# An antibody Fv against a Lamiinae odorant-binding protein

The starting design is an antibody Fv that sits on a mostly helical face of an odorant-binding protein from Lamiinae. All three VH CDRs touch the target, with CDR-L1 contributing from VL.

Target sequence: MNLSVTLLYVLLCITSIKGLSEDKFIEAKAEARAACLASTGVSEDLVMDINRDGKFADDENLKCYVKCVHEYLGLMAEDGTMDYEKLIENIPEEFRIKYASRIRACGTIYGSDVCDTAWLTIKCYGENIPKLPHP

Starting design: VH: EVQLVQSGAEVKKPGESLKISCKGSGYTEGVPFVGWVRQMPGKGLEWMGIIFPSIGVSRYSPSFQGQVTISADKSITTAYLQWSSLKASDTAMYYCARDDPDEFRIYWGQGTLVTVSS VL: DIVMTQTPLSSPVTLGQPASISCRSSQSLKDTLGNNLLSWLQQRPGQPPRLLIYDASNRASGVPDRFSGSGAGTDFTLKISRVEAEDVGVYYCMQSLQAPPTFGGGTKVEIK

Co-folded model of the target and the binder:
Amino acid sequence: MNLSVTLLYVLLCITSIKGLSEDKFIEAKAEARAACLASTGVSEDLVMDINRDGKFADDENLKCYVKCVHEYLGLMAEDGTMDYEKLIENIPEEFRIKYASRIRACGTIYGSDVCDTAWLTIKCYGENIPKLPHP
Amino acid sequence: EVQLVQSGAEVKKPGESLKISCKGSGYTEGVPFVGWVRQMPGKGLEWMGIIFPSIGVSRYSPSFQGQVTISADKSITTAYLQWSSLKASDTAMYYCARDDPDEFRIYWGQGTLVTVSS
Amino acid sequence: DIVMTQTPLSSPVTLGQPASISCRSSQSLKDTLGNNLLSWLQQRPGQPPRLLIYDASNRASGVPDRFSGSGAGTDFTLKISRVEAEDVGVYYCMQSLQAPPTFGGGTKVEIK
């Protein structure tokens, strides 16, 4: 096996995984939002309130929307367990540098069901990290 | 600047209840987590548990689950550690702690000495 | 829980000489970004703990440059290049990769 070809293949795979640019992540977030708005039927205003006002309405469709988008983006397992190390890797660098410890401290907050788990978990992140962008 | 001020030393008898406090100041909006650490006389540090005041959830290290209650009143930025029935083995120094991500620091309260003896 | 093991238990040091404290974790403390989530705390007699080093090698605010941290993965070292009288106390490593954070058993530094 040619070591140079193998190394190039590994670098391309690593770059592809680590090379999810802000542009591609922005596109993935928009795709996730559209799909999850459709599948949950949540009011778009409630979703926008999260980023605009940091408001996490106690609404069942919103809770399932939060699960849907984070699952869609590969950040949350079907059972609601958050891959918070992957989340940390995919948020803007300034939030990562300052607030990774708070994301880890929140971890996954288990609720009454998977939608509630997702909502509580992301609410913990959002309420302990000023201006964190949400999908 | 974040400051953590704990309630004063306590001398108690076995079987009595106790609630000690950790009042924070200098927080930005959204009171972040507060942790509690025990230090038994002449021993090391032990993480007891943590509270997220914004969502009202407490988590405990396994050896402290069911042994103490960690709570908070976010309206006065105060976290609490409480026992329903103290034992002599609860004699220790108790610290509260939290992070400061802007300064890459951990803030510690001054400690609350709890002495439980008959 | 991640187990943190410190050695030595006690480190008597001649004033002005170096001291070295080791910490080993039961699993890697490296996150997905390559940061090692290991802190060193100093507790002077009768005082609360104080953060010395974060992320294995970064000095906290106000910590003298005679303190340095190194290591990665599971093996970490705190060094004091020239021990001063004010450095007497107990030193703890702490991991923050997983909740709950866990501490090493401590290393007492004392002047002999």

Numbering is sequential along each chain, not by an antibody scheme. In CDR-H3, VH D99 and VH D102 form salt bridges with target R102 and K98, respectively. CDR-H1 also rests against target R102, CDR-H2 covers the patch around target A105, I109 and C124, and CDR-L1 reaches target E85, R96 and R104. Plausible as they are, all the structures and binding effects here are predictions, not measurements.

## The loops around target R102 and R104

The first variant changes D to R at position 99 of VH. Besides its salt bridge to target R102, the aspartate hydrogen-bonds to target S101. This variant comes out far behind the starting design in the prediction. It has no reliable pose, probably because an attractive charge pair becomes two neighboring positive charges.

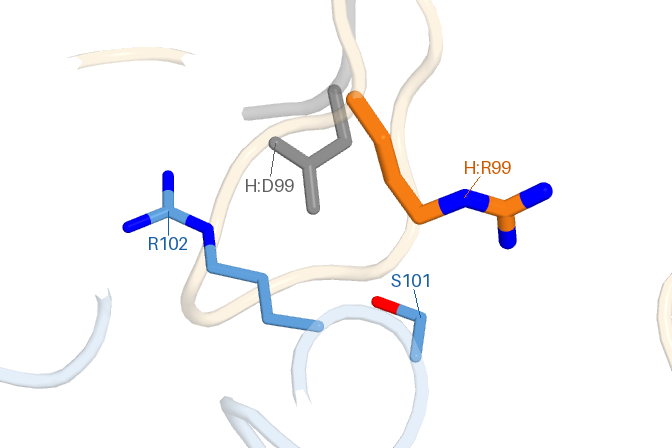
D to R at VH position 99, overlaid on the earlier pose near target S101 and R102, with the old side chain gray, the new one orange and target residues blue. Dashes in these pictures mark polar contacts in a single prediction; the text follows the consensus of the predictions, so the two can differ.

Next, F to P at position 33 of VH is paired with A to L at position 99 of VL. The phenylalanine lies against target R102 and A105, while the alanine only grazes target R104. The pair comes out ahead in the prediction and becomes the running best. The proline keeps the contact with target R102, and the leucine picks up target A105. Elsewhere, VH F52 gains target N128 and VH S54 loses its hydrogen bond to target E127. The leucine may fill in for the missing ring, but neither replacement can be credited alone.

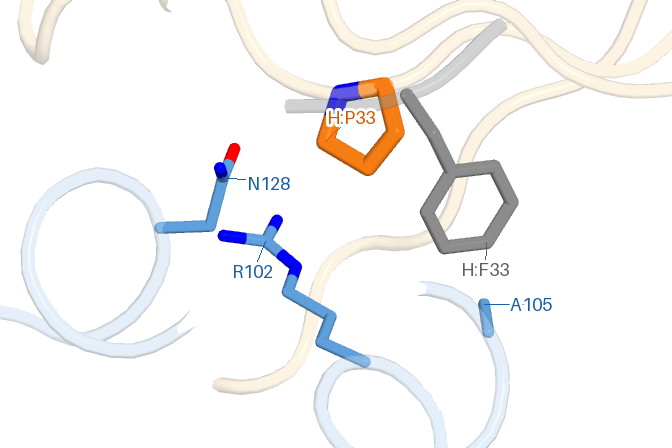
F to P at VH position 33, with target R102, A105 and N128.

Two replacements follow in CDR-H1: P to A at position 32 and P to E at position 33. VH P32 brushes target R102 and N128, and VH P33 rests on that same arginine. In the prediction this variant falls far behind, with no dependable placement. Losing both prolines may loosen the loop more than an acid near the arginine can repay.

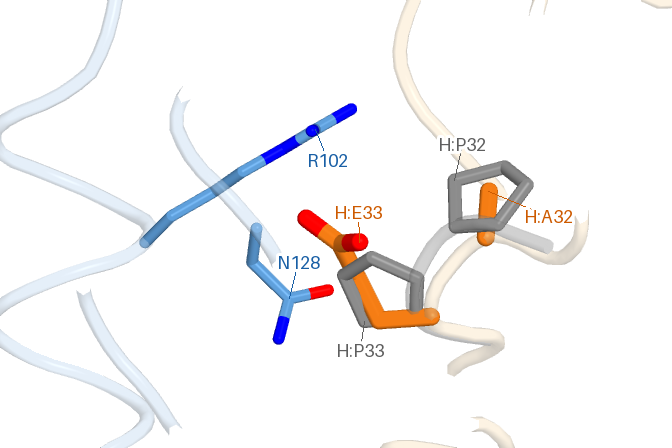
P to A at VH position 32 and P to E at VH position 33, overlaid on the earlier pose near target R102 and N128.

In CDR-L1, L to V at position 37 shortens a side chain that only skims target R104. The valine comes out ahead in the prediction and is carried forward. It sits against that arginine, while VL L33 gains contact with target R96 and VL T32 lets go of target E89. A smaller side chain perhaps lets the loop settle more comfortably.

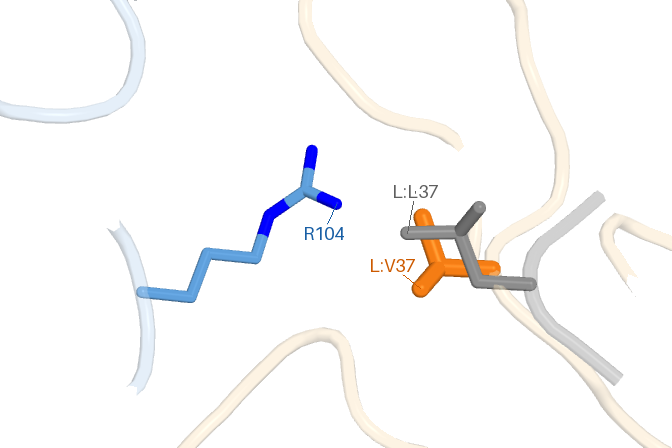
L to V at VL position 37, beside target R104.

Another variant combines P to I at position 101 of VH with V to E at position 37 of VL. The proline nestles among target K98, Y99 and R102, and the valine touches target R104. The prediction puts the combination far behind the running best. No trustworthy pose emerges. CDR-H3 may need the proline's rigidity, or the glutamate may fit poorly despite the nearby positive charge.

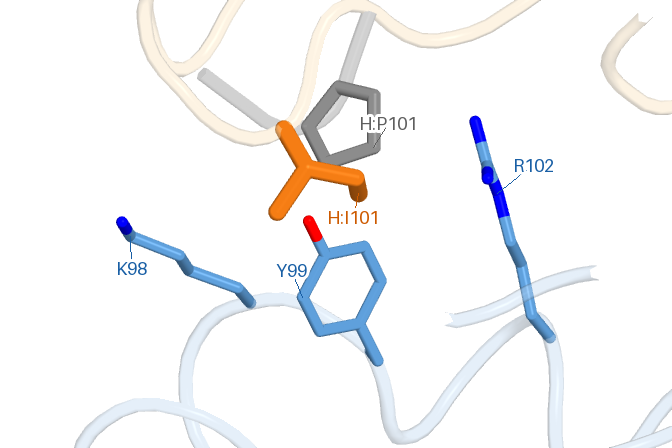
P to I at VH position 101, with target K98, Y99 and R102.

## The VL loops and the periphery of VH

R to E at position 98 of VH comes together with L to W at position 97 of VL. The arginine has no consistent target contact here, and the leucine lightly touches target E85 and R104. Together they come out behind in the prediction. The tryptophan lies against both of those target residues, and the glutamate finds no steady partner, so the contacts do not explain the loss.

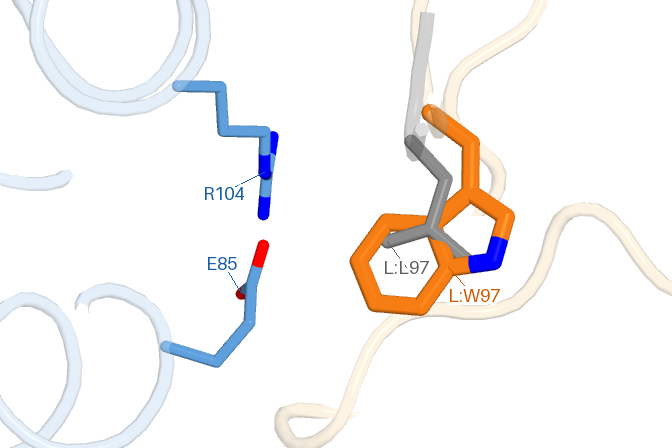
L to W at VL position 97, with target E85 and R104.

S to G at position 54 of VH removes a serine that now hydrogen-bonds to target N128. The result is about level in the prediction, and the serine stays. Glycine only grazes target K123 and E127, which suggests that the hydrogen bond is worth little.

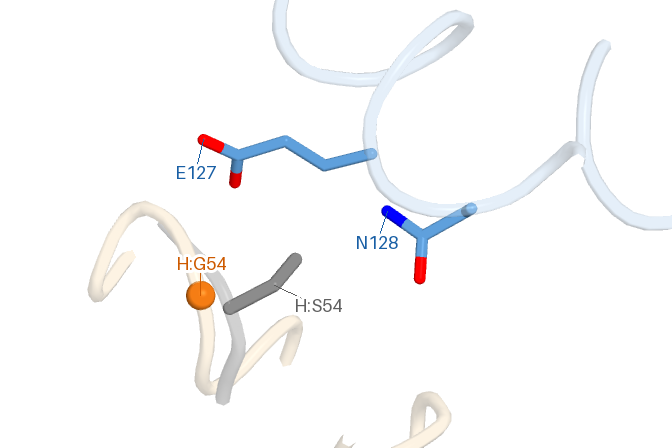
S to G at VH position 54, near target E127 and N128.

In CDR-L3, L to W at position 99 enlarges the side chain resting on target A105. This one comes out ahead in the prediction and becomes the running best. The tryptophan itself hardly reaches that alanine, but VH R59 trades a backbone hydrogen bond with target C106 for one with target R104. The benefit may therefore be indirect, through the seating of neighboring loops.

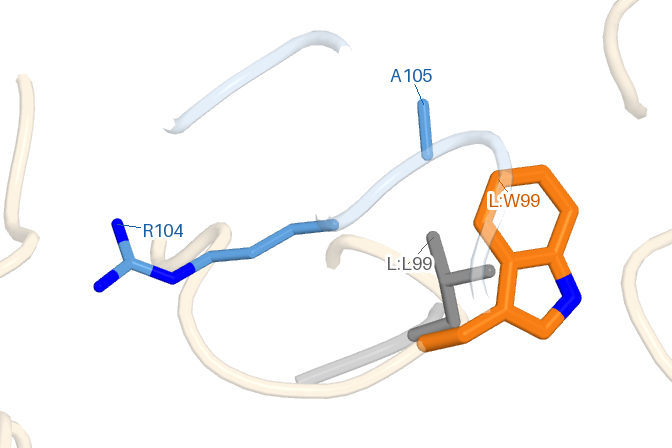
L to W at VL position 99, with target R104 and A105.

On this new background, S to G at position 54 of VH again removes the hydrogen bond to target N128. Once more the prediction is roughly a tie, and the replacement is not kept. Glycine makes only faint contact with target E127, supporting the idea that the serine is dispensable.

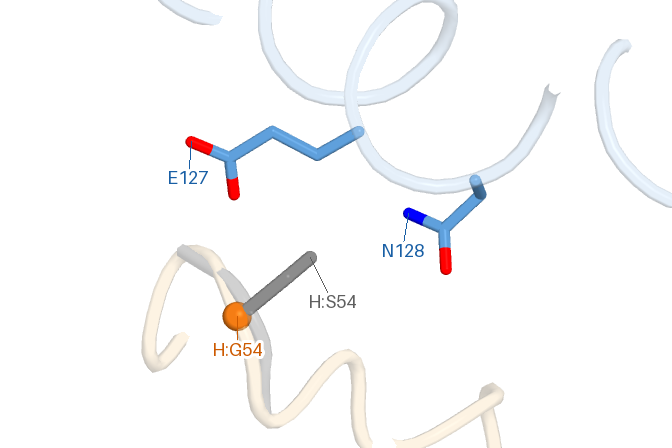
S to G at VH position 54, with target E127 and N128.

K to Q at position 30 of VL neutralizes a lysine with no lasting target contact. It lands neither ahead nor behind in the prediction, so the lysine remains. Glutamine finds no partner either, as expected for a position away from the contact surface.

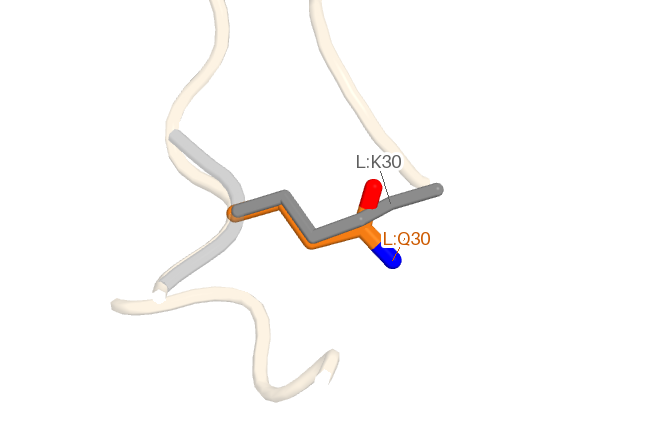
K to Q at VL position 30, with no target residue close enough to draw.

L to K at position 97 of VL adds a charge where leucine skims target Y84, E85 and R104. The variant draws about even in the prediction and is set aside. The lysine lies against target E85 without forming a salt bridge, and any attraction may be offset by nearby target R104.

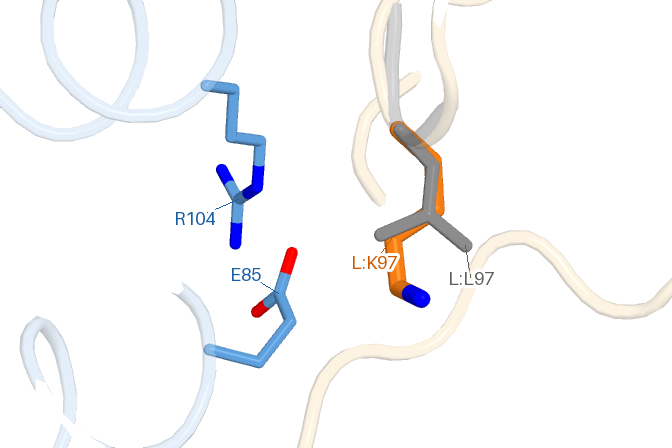
L to K at VL position 97, with target E85 and R104.

## CDR-H2 and the patch around target A105 and C124

I to E at position 55 of VH puts an acid where isoleucine leans on target K123, C124 and E127. It comes out behind in the prediction. The glutamate hydrogen-bonds to target N128 as VH S54 loses that bond, and it sits close to the negative charge of target E127. Repulsion and the loss of a hydrophobic side chain are the likely costs.

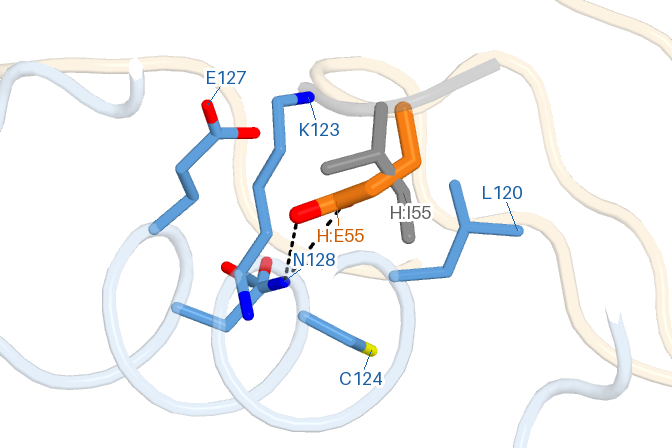
I to E at VH position 55, among target L120, K123, C124, E127 and N128.

R to M at position 59 of VH is tested alongside L to Y at position 33 of VL. The arginine hydrogen-bonds to the backbone of target R104 and A105, and the leucine contacts target E89 and R96. The pair ends up far behind in the prediction, without a reliable pose. Methionine cannot supply those hydrogen bonds, although the bulkier tyrosine could also contribute.

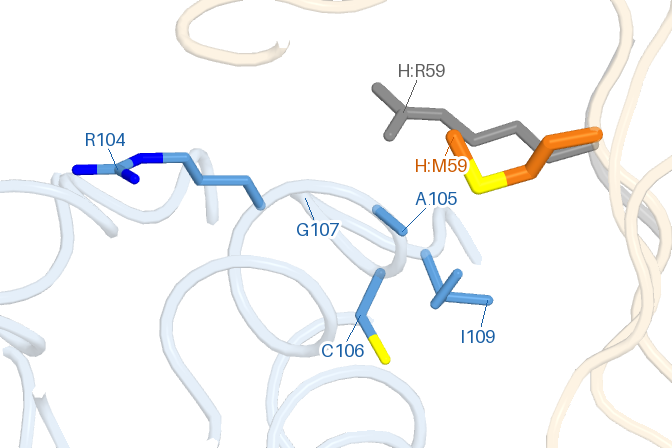
R to M at VH position 59, with target R104, A105, C106, G107 and I109.

R to D at position 59 of VH changes that backbone-bonding arginine alone. This too comes out far behind in the prediction, and its placement is uncertain. Aspartate is short and cannot donate hydrogen bonds to backbone carbonyls, so both variants at this position are consistent with a need for arginine's reach and donor groups.

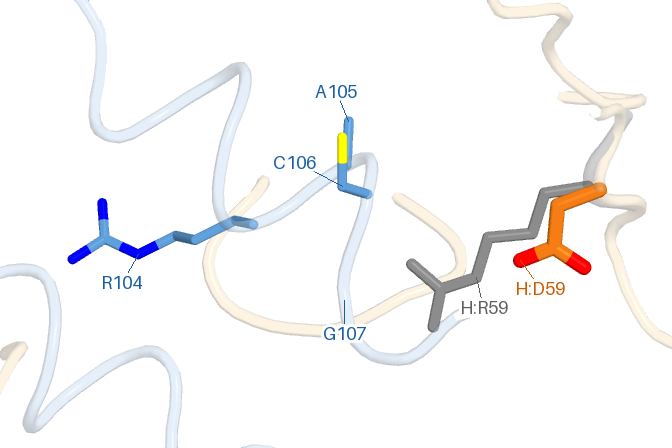
R to D at VH position 59, overlaid on the earlier pose near target R104, A105, C106 and G107.

## The interface as a whole

The overall best design carries F to P at position 33 of VH, L to V at position 37 of VL, and A to W at position 99 of VL, reached by way of leucine. It comes out far ahead of the start in the prediction, with a confidently modelled interface.

Final design: VH: EVQLVQSGAEVKKPGESLKISCKGSGYTEGVPPVGWVRQMPGKGLEWMGIIFPSIGVSRYSPSFQGQVTISADKSITTAYLQWSSLKASDTAMYYCARDDPDEFRIYWGQGTLVTVSS VL: DIVMTQTPLSSPVTLGQPASISCRSSQSLKDTLGNNVLSWLQQRPGQPPRLLIYDASNRASGVPDRFSGSGAGTDFTLKISRVEAEDVGVYYCMQSLQWPPTFGGGTKVEIK

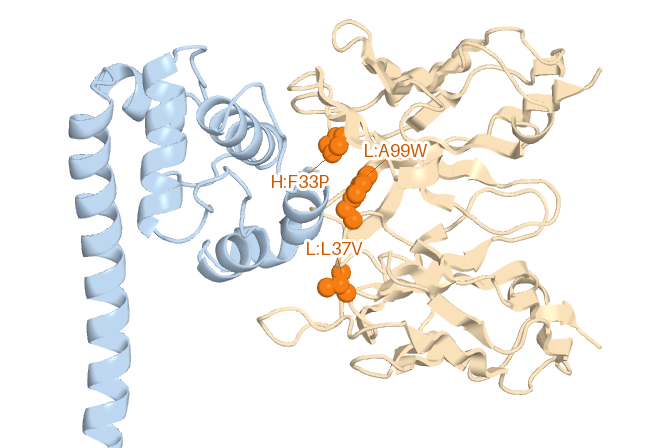
The whole final complex, with the target pale blue, the binder pale orange and side chains that differ from the start as orange spheres.

The predictions favor a binder anchored by VH, with an acid at position 99 facing target R102 and an arginine at position 59 reaching the backbone of target R104 and A105. Hydrophobic VH F52, I55 and V57 cover the adjoining patch, and VH D102 pairs with target K98, though of these four only VH I55 is tested. Prolines at VH 32, 33 and 101 look worth keeping, on the evidence of paired replacements only.

In VL, the predictions favor a compact hydrophobic residue at position 37 and a large aromatic at position 99, although neither is a main contact in the final interface. VH 54 tolerates glycine, VL 30 glutamine and VL 97 lysine. The predictions argue against reversing the charge at VH 59 or 99, placing an acid at VH 55 beside target E127, and assuming that extra contact means a better design.